# Mutating a minibinder against GroES

The target is bacterial GroES, the co-chaperonin that caps the GroEL folding chamber.

Target sequence: MAEVSKVKPLADYLLIEPAEKETTLPSGIVLPDTSKEKPQEGKVLAKGPGKTDENGKVVPIKIDINSRVIYKKWGGTELKVGGKEYLLVKEEDILAVIEG

Starting minibinder, 93 residues: GAFLRPGFRYDAEVFDRDGNVLLELRNGEADPDQPVIQVVDADHIRMRMRIDADVDPEEYARRAAAIQSRYSSEVTVSVELADGRRAEHRIVQ

Folding the sequences together gives this model.
Amino acid sequence: MAEVSKVKPLADYLLIEPAEKETTLPSGIVLPDTSKEKPQEGKVLAKGPGKTDENGKVVPIKIDINSRVIYKKWGGTELKVGGKEYLLVKEEDILAVIEG
Amino acid sequence: GAFLRPGFRYDAEVFDRDGNVLLELRNGEADPDQPVIQVVDADHIRMRMRIDADVDPEEYARRAAAIQSRYSSEVTVSVELADGRRAEHRIVQ
């Protein structure tokens, strides 16, 4: 069966579980969220080994697994595993780490 | 709504040996030569790429083959051209 633990990010990518949004109203009306540039919150489930620099050295990702982060959603790669949605986000698009 | 990042993007399904879907991927990176994930038990992948109308057929084939190198089996790649036609390409290692 599909399990998200089978997904191993490479390079400078982090696997993010997006935070749940507020409950959608029963009427089916949802406040428009037309801006994909709006920062989102999520939890880091896995991370790659880091980016390889110009000299061939791997620069490790400093963000810890299980950290809560704010990230830019724009243009990220979407994954669906076992019916649940996740994101792959580059380290450079992580804006902040939330104390958790 | 949703909008795709400009450039070369793809959607994909990754399967295990028994044909079960391990994951679906949308809006994958524009450079298929730089893999972004490894999927445990992955056997083969089906992908659809959107490319600019200016990409010549040899460049398309090279990019498709680069994605296949991440998997050990037959890859079917479908491409939607700017004029709306679809082409499928089977790449065998």
């Amino acid at each position: 069966m599909a399990e998200v633990s089978k997904v191993k990010p490479l390079a400078d990518y982090l696997l993010i579980e997006p935070a749940e949004k507020e409950t959608t109203l029963p009427s089916g009306i949802v406040l428009p969220d037309t801006s994909k540039e709006k920062p989102q919150e999520g939890k880091v489930l896995a991370k790659g080994p880091g980016k390889t620099d110009e000299n061939g050295k791997v620069v490790p990702i400093k963000i810890d697994i299980n950290s809560r982060v704010i990230y830019k959603k724009w243009g990220g790669t979407e994954l669906k595993v076992g019916g649940k949605e996740y994101l792959l986000v580059k380290e450079e698009d992580i804006l902040a780490v939330i104390e958790g | 709504g949703a909008f795709l990042r400009p450039g070369f993007r793809y959607d994909a399904e990754v399967f295990d040996r028994d044909g079960n879907v391990l994951l679906e991927l949308r809006n994958g990176e524009a450079d298929p030569d730089q893999p972004v994930i490894q999927v445990v038990d992955a056997d083969h992948i089906r992908m659809r790429m959107r490319i600019d109308a200016d990409v010549d057929p040899e460049e398309y084939a090279r990019r498709a083959a680069a994605i296949q190198s991440r998997y050990s089996s037959e890859v079917t790649v479908s491409v939607e051209l700017a004029d709306g036609r679809r082409a499928e390409h089977r790449i065998v290692q």

The site spans two stretches of GroES, K6 to Y13 and G75 to V81, along with L88 and K90. The binder's second strand pairs with target E78 and K80, while its third strand and the preceding loop follow target K6, K8 and L10. Every structure and effect on binding described here is computed, not measured. Each step is compared with the reference, the best design so far.

## N20R

Binder N20 sits in a loop with no steady target contact. What does arginine do there?

The variant ranks higher and becomes the reference. R20 has no lasting partner on GroES either, so the contacts do not explain the gain.

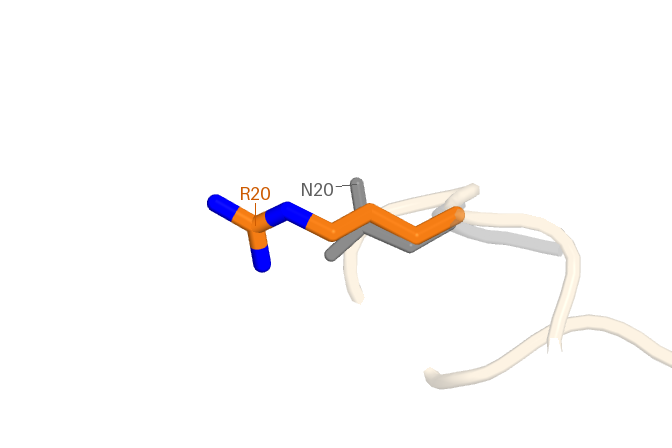
N20R, with no target residue near enough to draw; close-ups show old side chains in gray, new ones in orange and target residues in blue. Dashes in these pictures mark polar contacts in a single prediction; the description keeps to bonds found in a majority of the models.

## V39A

Binder V39, in the third strand, only grazes target K6. Does trimming it to alanine matter?

It ranks far lower and is set aside. A39 still grazes K6, but binder V40 loses its packing against target K8. Valine favors strands and may help hold this segment in its present arrangement.

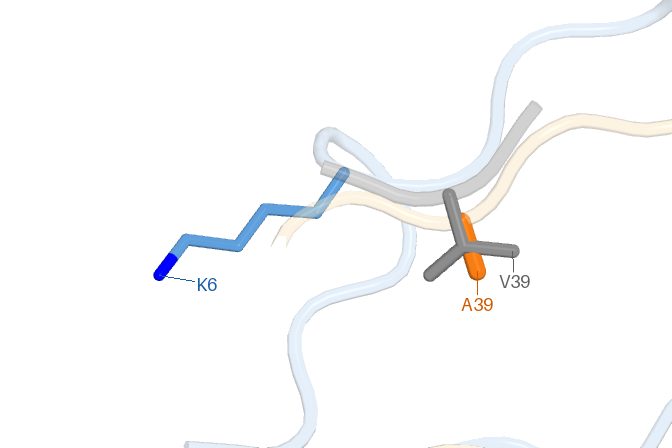
V39A beside target K6.

## G28A/Q38V/V39A

Binder G28 brushes target T77, Q38 pairs its backbone with target K8, and V39 grazes target K6. What happens when they become alanine, valine and alanine?

This combination ranks far higher, and all three mutations enter the reference. A28 still brushes T77, but the strand pairing shifts by one residue. A39 takes over the backbone bond to K8 and lies against target L10, while V38 meets target L88. Binder I37 replaces V36 in bonding to L10 and contacting target Y13, and also reaches T77.

The new register probably fits nonpolar side chains better against GroES and gives A39 a different job. No single mutation can be credited.

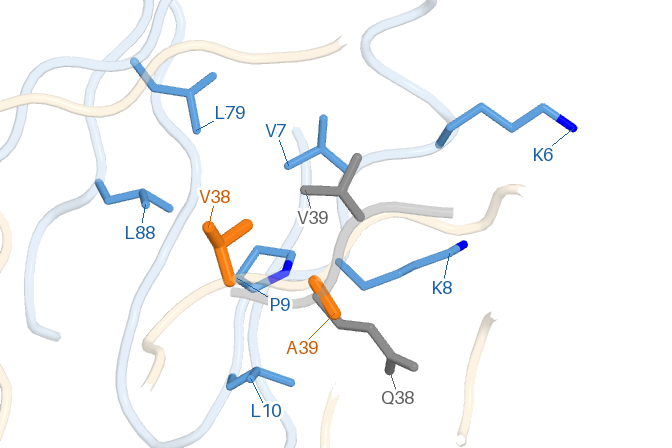
Q38V/V39A with target K6, K8, L10 and L88.

## E24F/I37F/A39W

Binder E24 pairs with and rests against target K80. I37 bonds to target L10 amid Y13, T77 and L88, and A39 pairs with target K8. How do aromatic rings fare at all three?

They rank far lower, so the reference stands. F24 keeps only the backbone bond to K80. F37 and W39 lose their backbone bonds and touch target V7 instead, with W39 also against K6. The rings may be too bulky for close strand pairing.

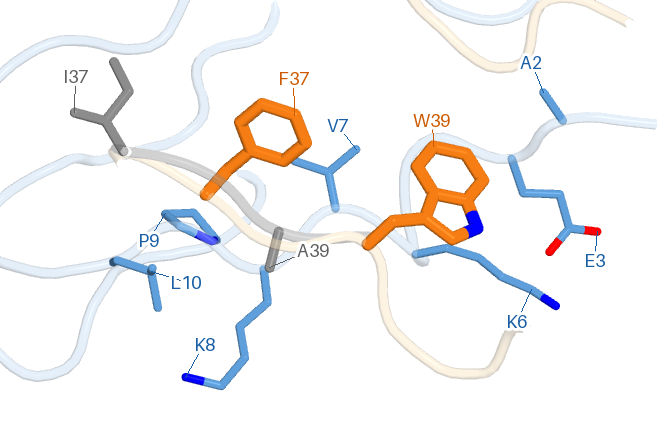
I37F/A39W with target K6, V7, K8 and L10.

## A2P/F8A

Neither A2 nor F8, both in binder loops, holds a steady target contact. What comes of proline and alanine here?

The pair ranks higher and is carried forward. Neither new residue engages GroES, so the contacts offer no explanation, though a change in loop shape is possible.

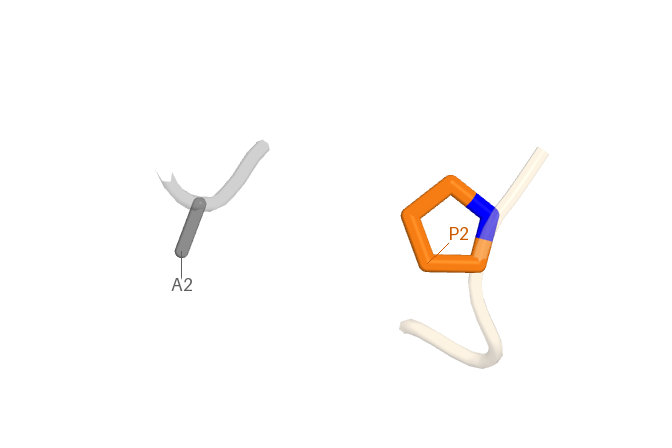
A2P, with the old binder laid onto the new pose and no target residue near enough to draw.

## A39G/D41E

Binder A39 pairs with target K8 and touches L10, while loop residue D41 pairs with target K6 and rests against K6 and K8. What if the first shrinks to glycine and the second lengthens to glutamate?

The result ranks far lower and is dropped. G39 keeps its backbone bond but loses L10, and E41 has no steady contact. Binder V38 trades target L88 for V7, and binder Y71 leaves K8. Losing the methyl group and loosening the strand could be responsible, although D41E may contribute too.

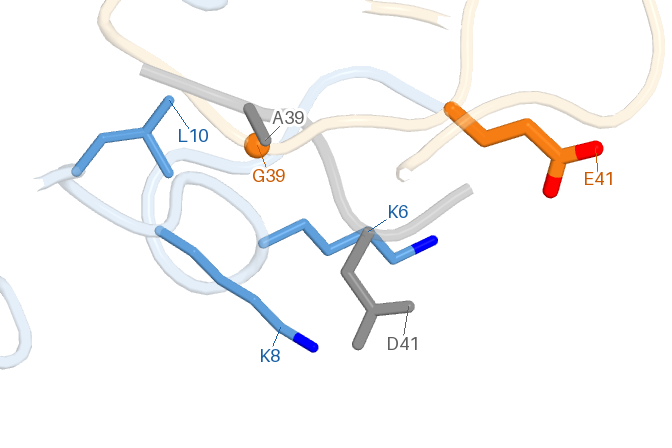
A39G/D41E with target K6, K8 and L10.

## R9Q/V40Q

Binder R9, in the first strand, lightly touches target G75, and V40, in the third, lightly touches target K6. How does glutamine at both compare?

It ranks far lower than the reference, which stays. Q40 bonds to the backbone of K6 and lies against K6 and K8, while binder V36 takes target L10 and Y13 back from I37. This resembles the starting register, a plausible cause of the drop, though R9Q is not tested separately.

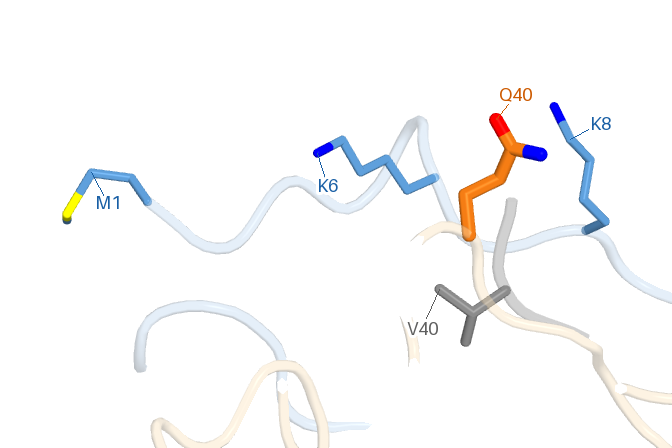
V40Q with target M1, K6 and K8.

## L25R/A28I

In the binder's second strand, L25 nestles against target T77 and L79, and A28 brushes T77. What follows from arginine and isoleucine here?

The variant ranks far lower and is not kept. It has no reliable placement on GroES, so new contacts cannot be read. A charge probably suits the surface around L79 poorly, and isoleucine may add crowding.

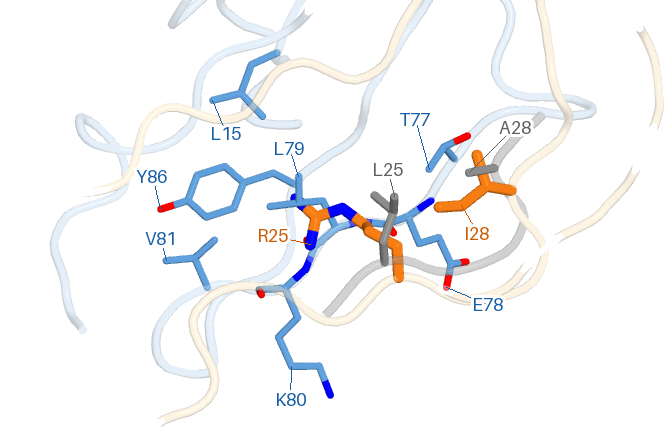
L25R/A28I laid onto the earlier pose, near target T77, E78 and L79.

## V36L/I37P

Binder V36 skims target L10, while I37 bonds to the L10 backbone and contacts target Y13, T77 and L88. How does this loop respond to leucine and proline?

The design ranks far lower, leaving the reference unchanged. L36 still skims L10, and P37 retains the isoleucine's partners except T77. Binder V38 gains target V7 and K8, but binder E29 loses its hydrogen bond to Y13 and D41 releases target K6. Proline's constrained backbone may distort the neighboring interface.

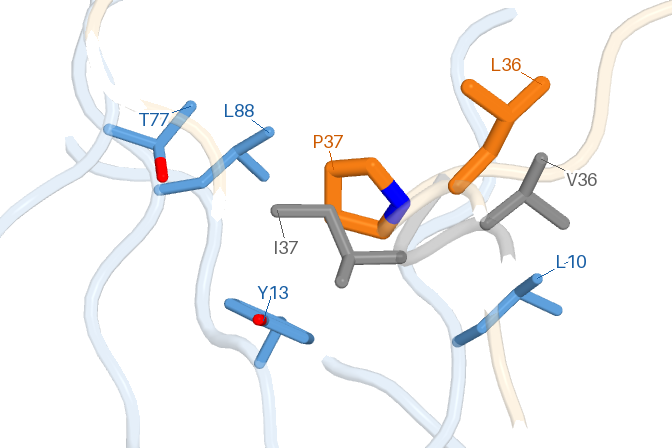
V36L/I37P with target L10, Y13, T77 and L88.

## L22E/E24D

Binder L22 lies at the fringe of target K80 and V81, and E24 pairs with and leans on K80. What do glutamate at 22 and the shorter aspartate at 24 bring?

Together they rank far lower and are discarded, with no dependable model of the complex. Replacing a nonpolar residue with a charge and introducing aspartate, a poor strand former, could each unsettle the second strand.

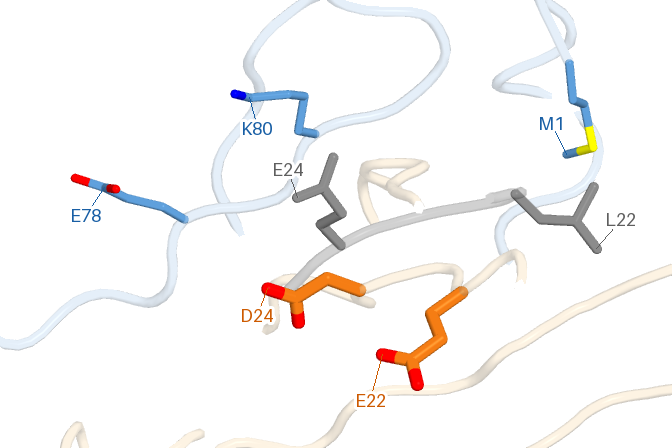
L22E/E24D laid onto the earlier pose, near target M1, E78 and K80.

## N27L

Binder N27 hydrogen-bonds to the backbone of target G76, and its own backbone bonds to target T77. How does the similarly sized leucine compare?

This mutation alone ranks far lower, so asparagine stays. The binder's position becomes uncertain. Leucine's side chain cannot form hydrogen bonds, which suggests that the polar link to the G76 loop anchors this end of the strand.

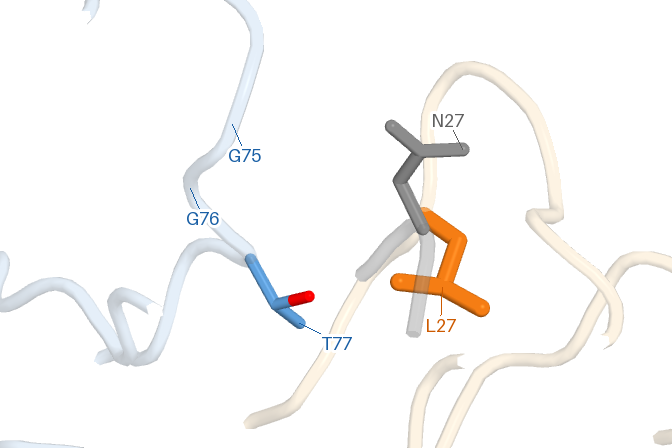
N27L with target G75, G76 and T77.

## L22F/I37W

Binder L22 just reaches target K80 and V81, while I37 pairs with target L10 and sits among Y13, T77 and L88. What happens with phenylalanine and tryptophan?

The pair ranks far lower and is left behind; no trustworthy pose emerges. Tryptophan may overfill the space that isoleucine occupies, in line with the earlier F37 variant, but neither step isolates that position.

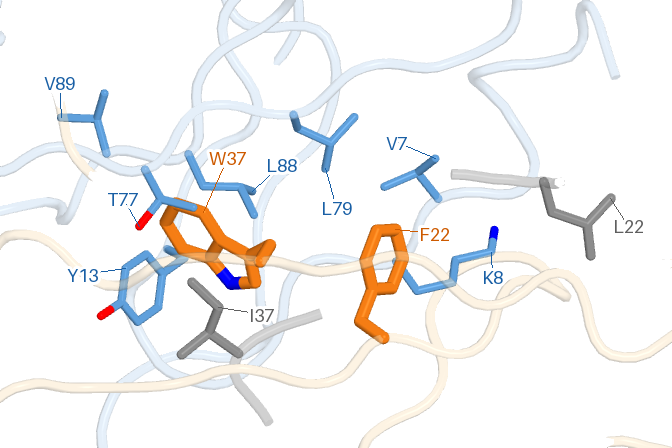
L22F/I37W laid onto the earlier pose, near target Y13, T77, L79 and L88.

## L25K/A39L

Binder L25 rests against target T77 and L79, and A39 pairs with target K8 beside L10. Where do lysine at 25 and leucine at 39 leave the design?

It ranks far lower, without a well-defined placement, and the reference holds. As with arginine, a charge at 25 is a likely problem, although leucine could also be too large at 39.

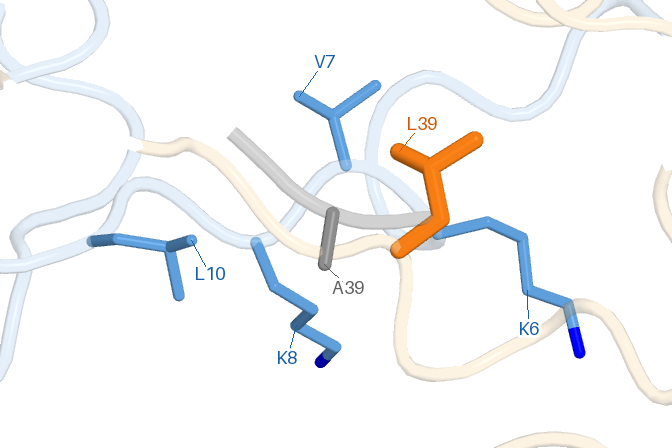
A39L laid onto the earlier pose, near target K6, V7, K8 and L10.

## E24K/A28K

Binder E24 runs alongside target K80, backbone to backbone, and A28 brushes target T77. What is the effect of lysine at both?

The lysines rank far lower and are not adopted. The complex is too uncertain to show contacts. K24 might repel K80, and K28 might not fit where only glycine and alanine have been tolerated.

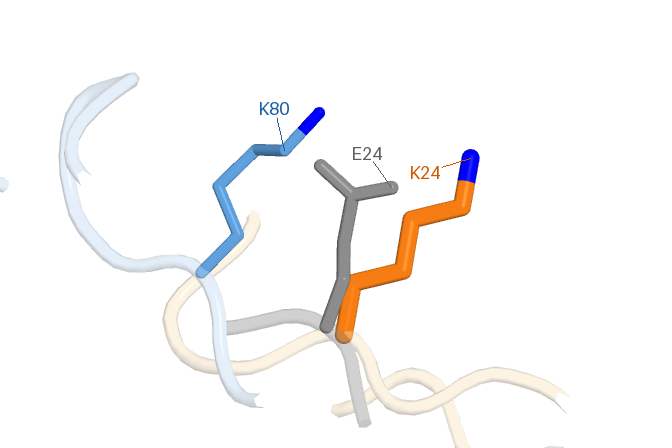
E24K laid onto the earlier pose, beside target K80.

## D41L

Binder D41 bonds to the backbone of target K6 and lies against K6 and K8. What happens when leucine removes its charge?

The ranking is about the same, and the reference keeps D41. L41 preserves these contacts, while binder L23 gains target V7 and V81. Backbone pairing and packing seem to matter more here than charge.

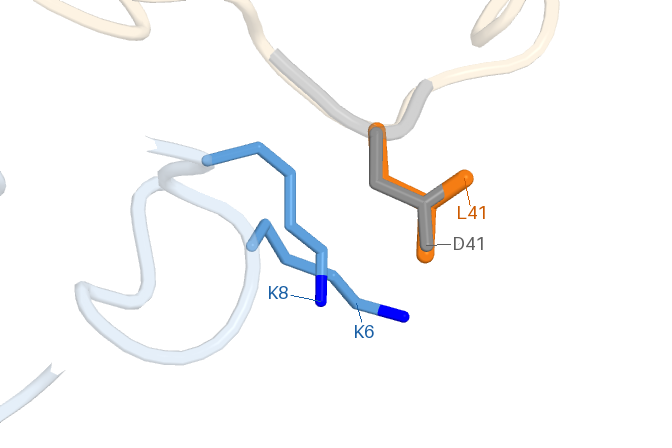
D41L with target K6 and K8.

## A39V/A66E

Binder A39 pairs with target K8 and touches L10, whereas A66, in the binder's helix, has no steady target contact. How do valine and glutamate fare?

They rank roughly level with the reference, which is retained. V39 keeps the alanine's contacts, and E66 stays off the interface. Binder L23 gains target V7, V38 gains V7 and K8, and binder Y71 loses L10. In this register, either small nonpolar residue appears acceptable at 39.

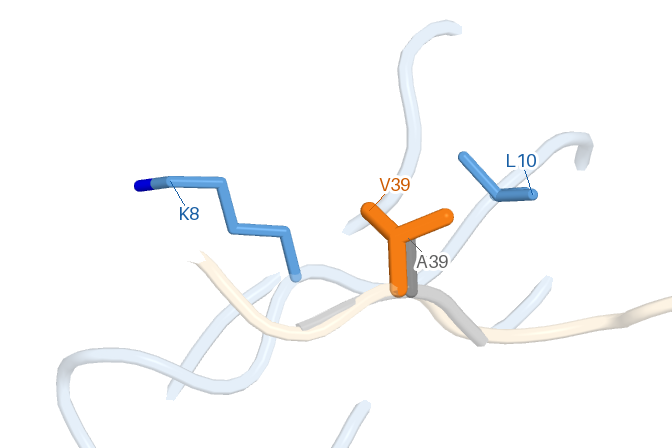
A39V with target K8 and L10.

## What GroES wants from a binder

The best design carries A2P/F8A/N20R/G28A/Q38V/V39A. It ranks far higher than the start, and its interface is predicted with confidence.

Final sequence: GPFLRPGARYDAEVFDRDGRVLLELRNAEADPDQPVIVAVDADHIRMRMRIDADVDPEEYARRAAAIQSRYSSEVTVSVELADGRRAEHRIVQ

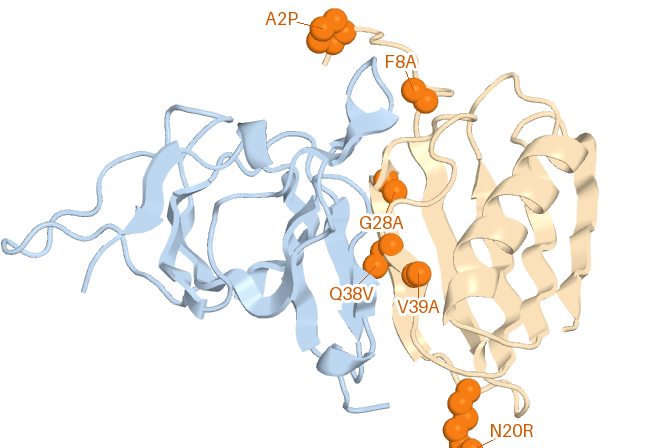
The final complex, with GroES pale blue, the binder pale orange and side chains that differ from the start as orange spheres.

The predictions favor backbone pairing along both stretches of the site. On one side, binder E24 and R26 pair with the oppositely charged target K80 and E78. Nonpolar L25 covers target T77 and L79, polar N27 bonds to target G76, and acidic E29 reaches target Y13 and K90.

On the other side, they favor the register that pairs binder positions 37, 39 and 41 with target L10, K8 and K6. It goes with isoleucine at 37, valine at 38 against target L88, alanine or valine at 39, and aspartate or leucine at 41. Binder Q34 adds packing against target A11, and Y71 against target K8 and L10.

The clearest mutation to avoid is N27L. Variants with a positive charge at 25, rings at 37, glycine or bulky residues at 39, glutamine at 40, large residues at 28, or replacements of L22 or E24 also rank far lower, though each of those warnings comes from combined mutations.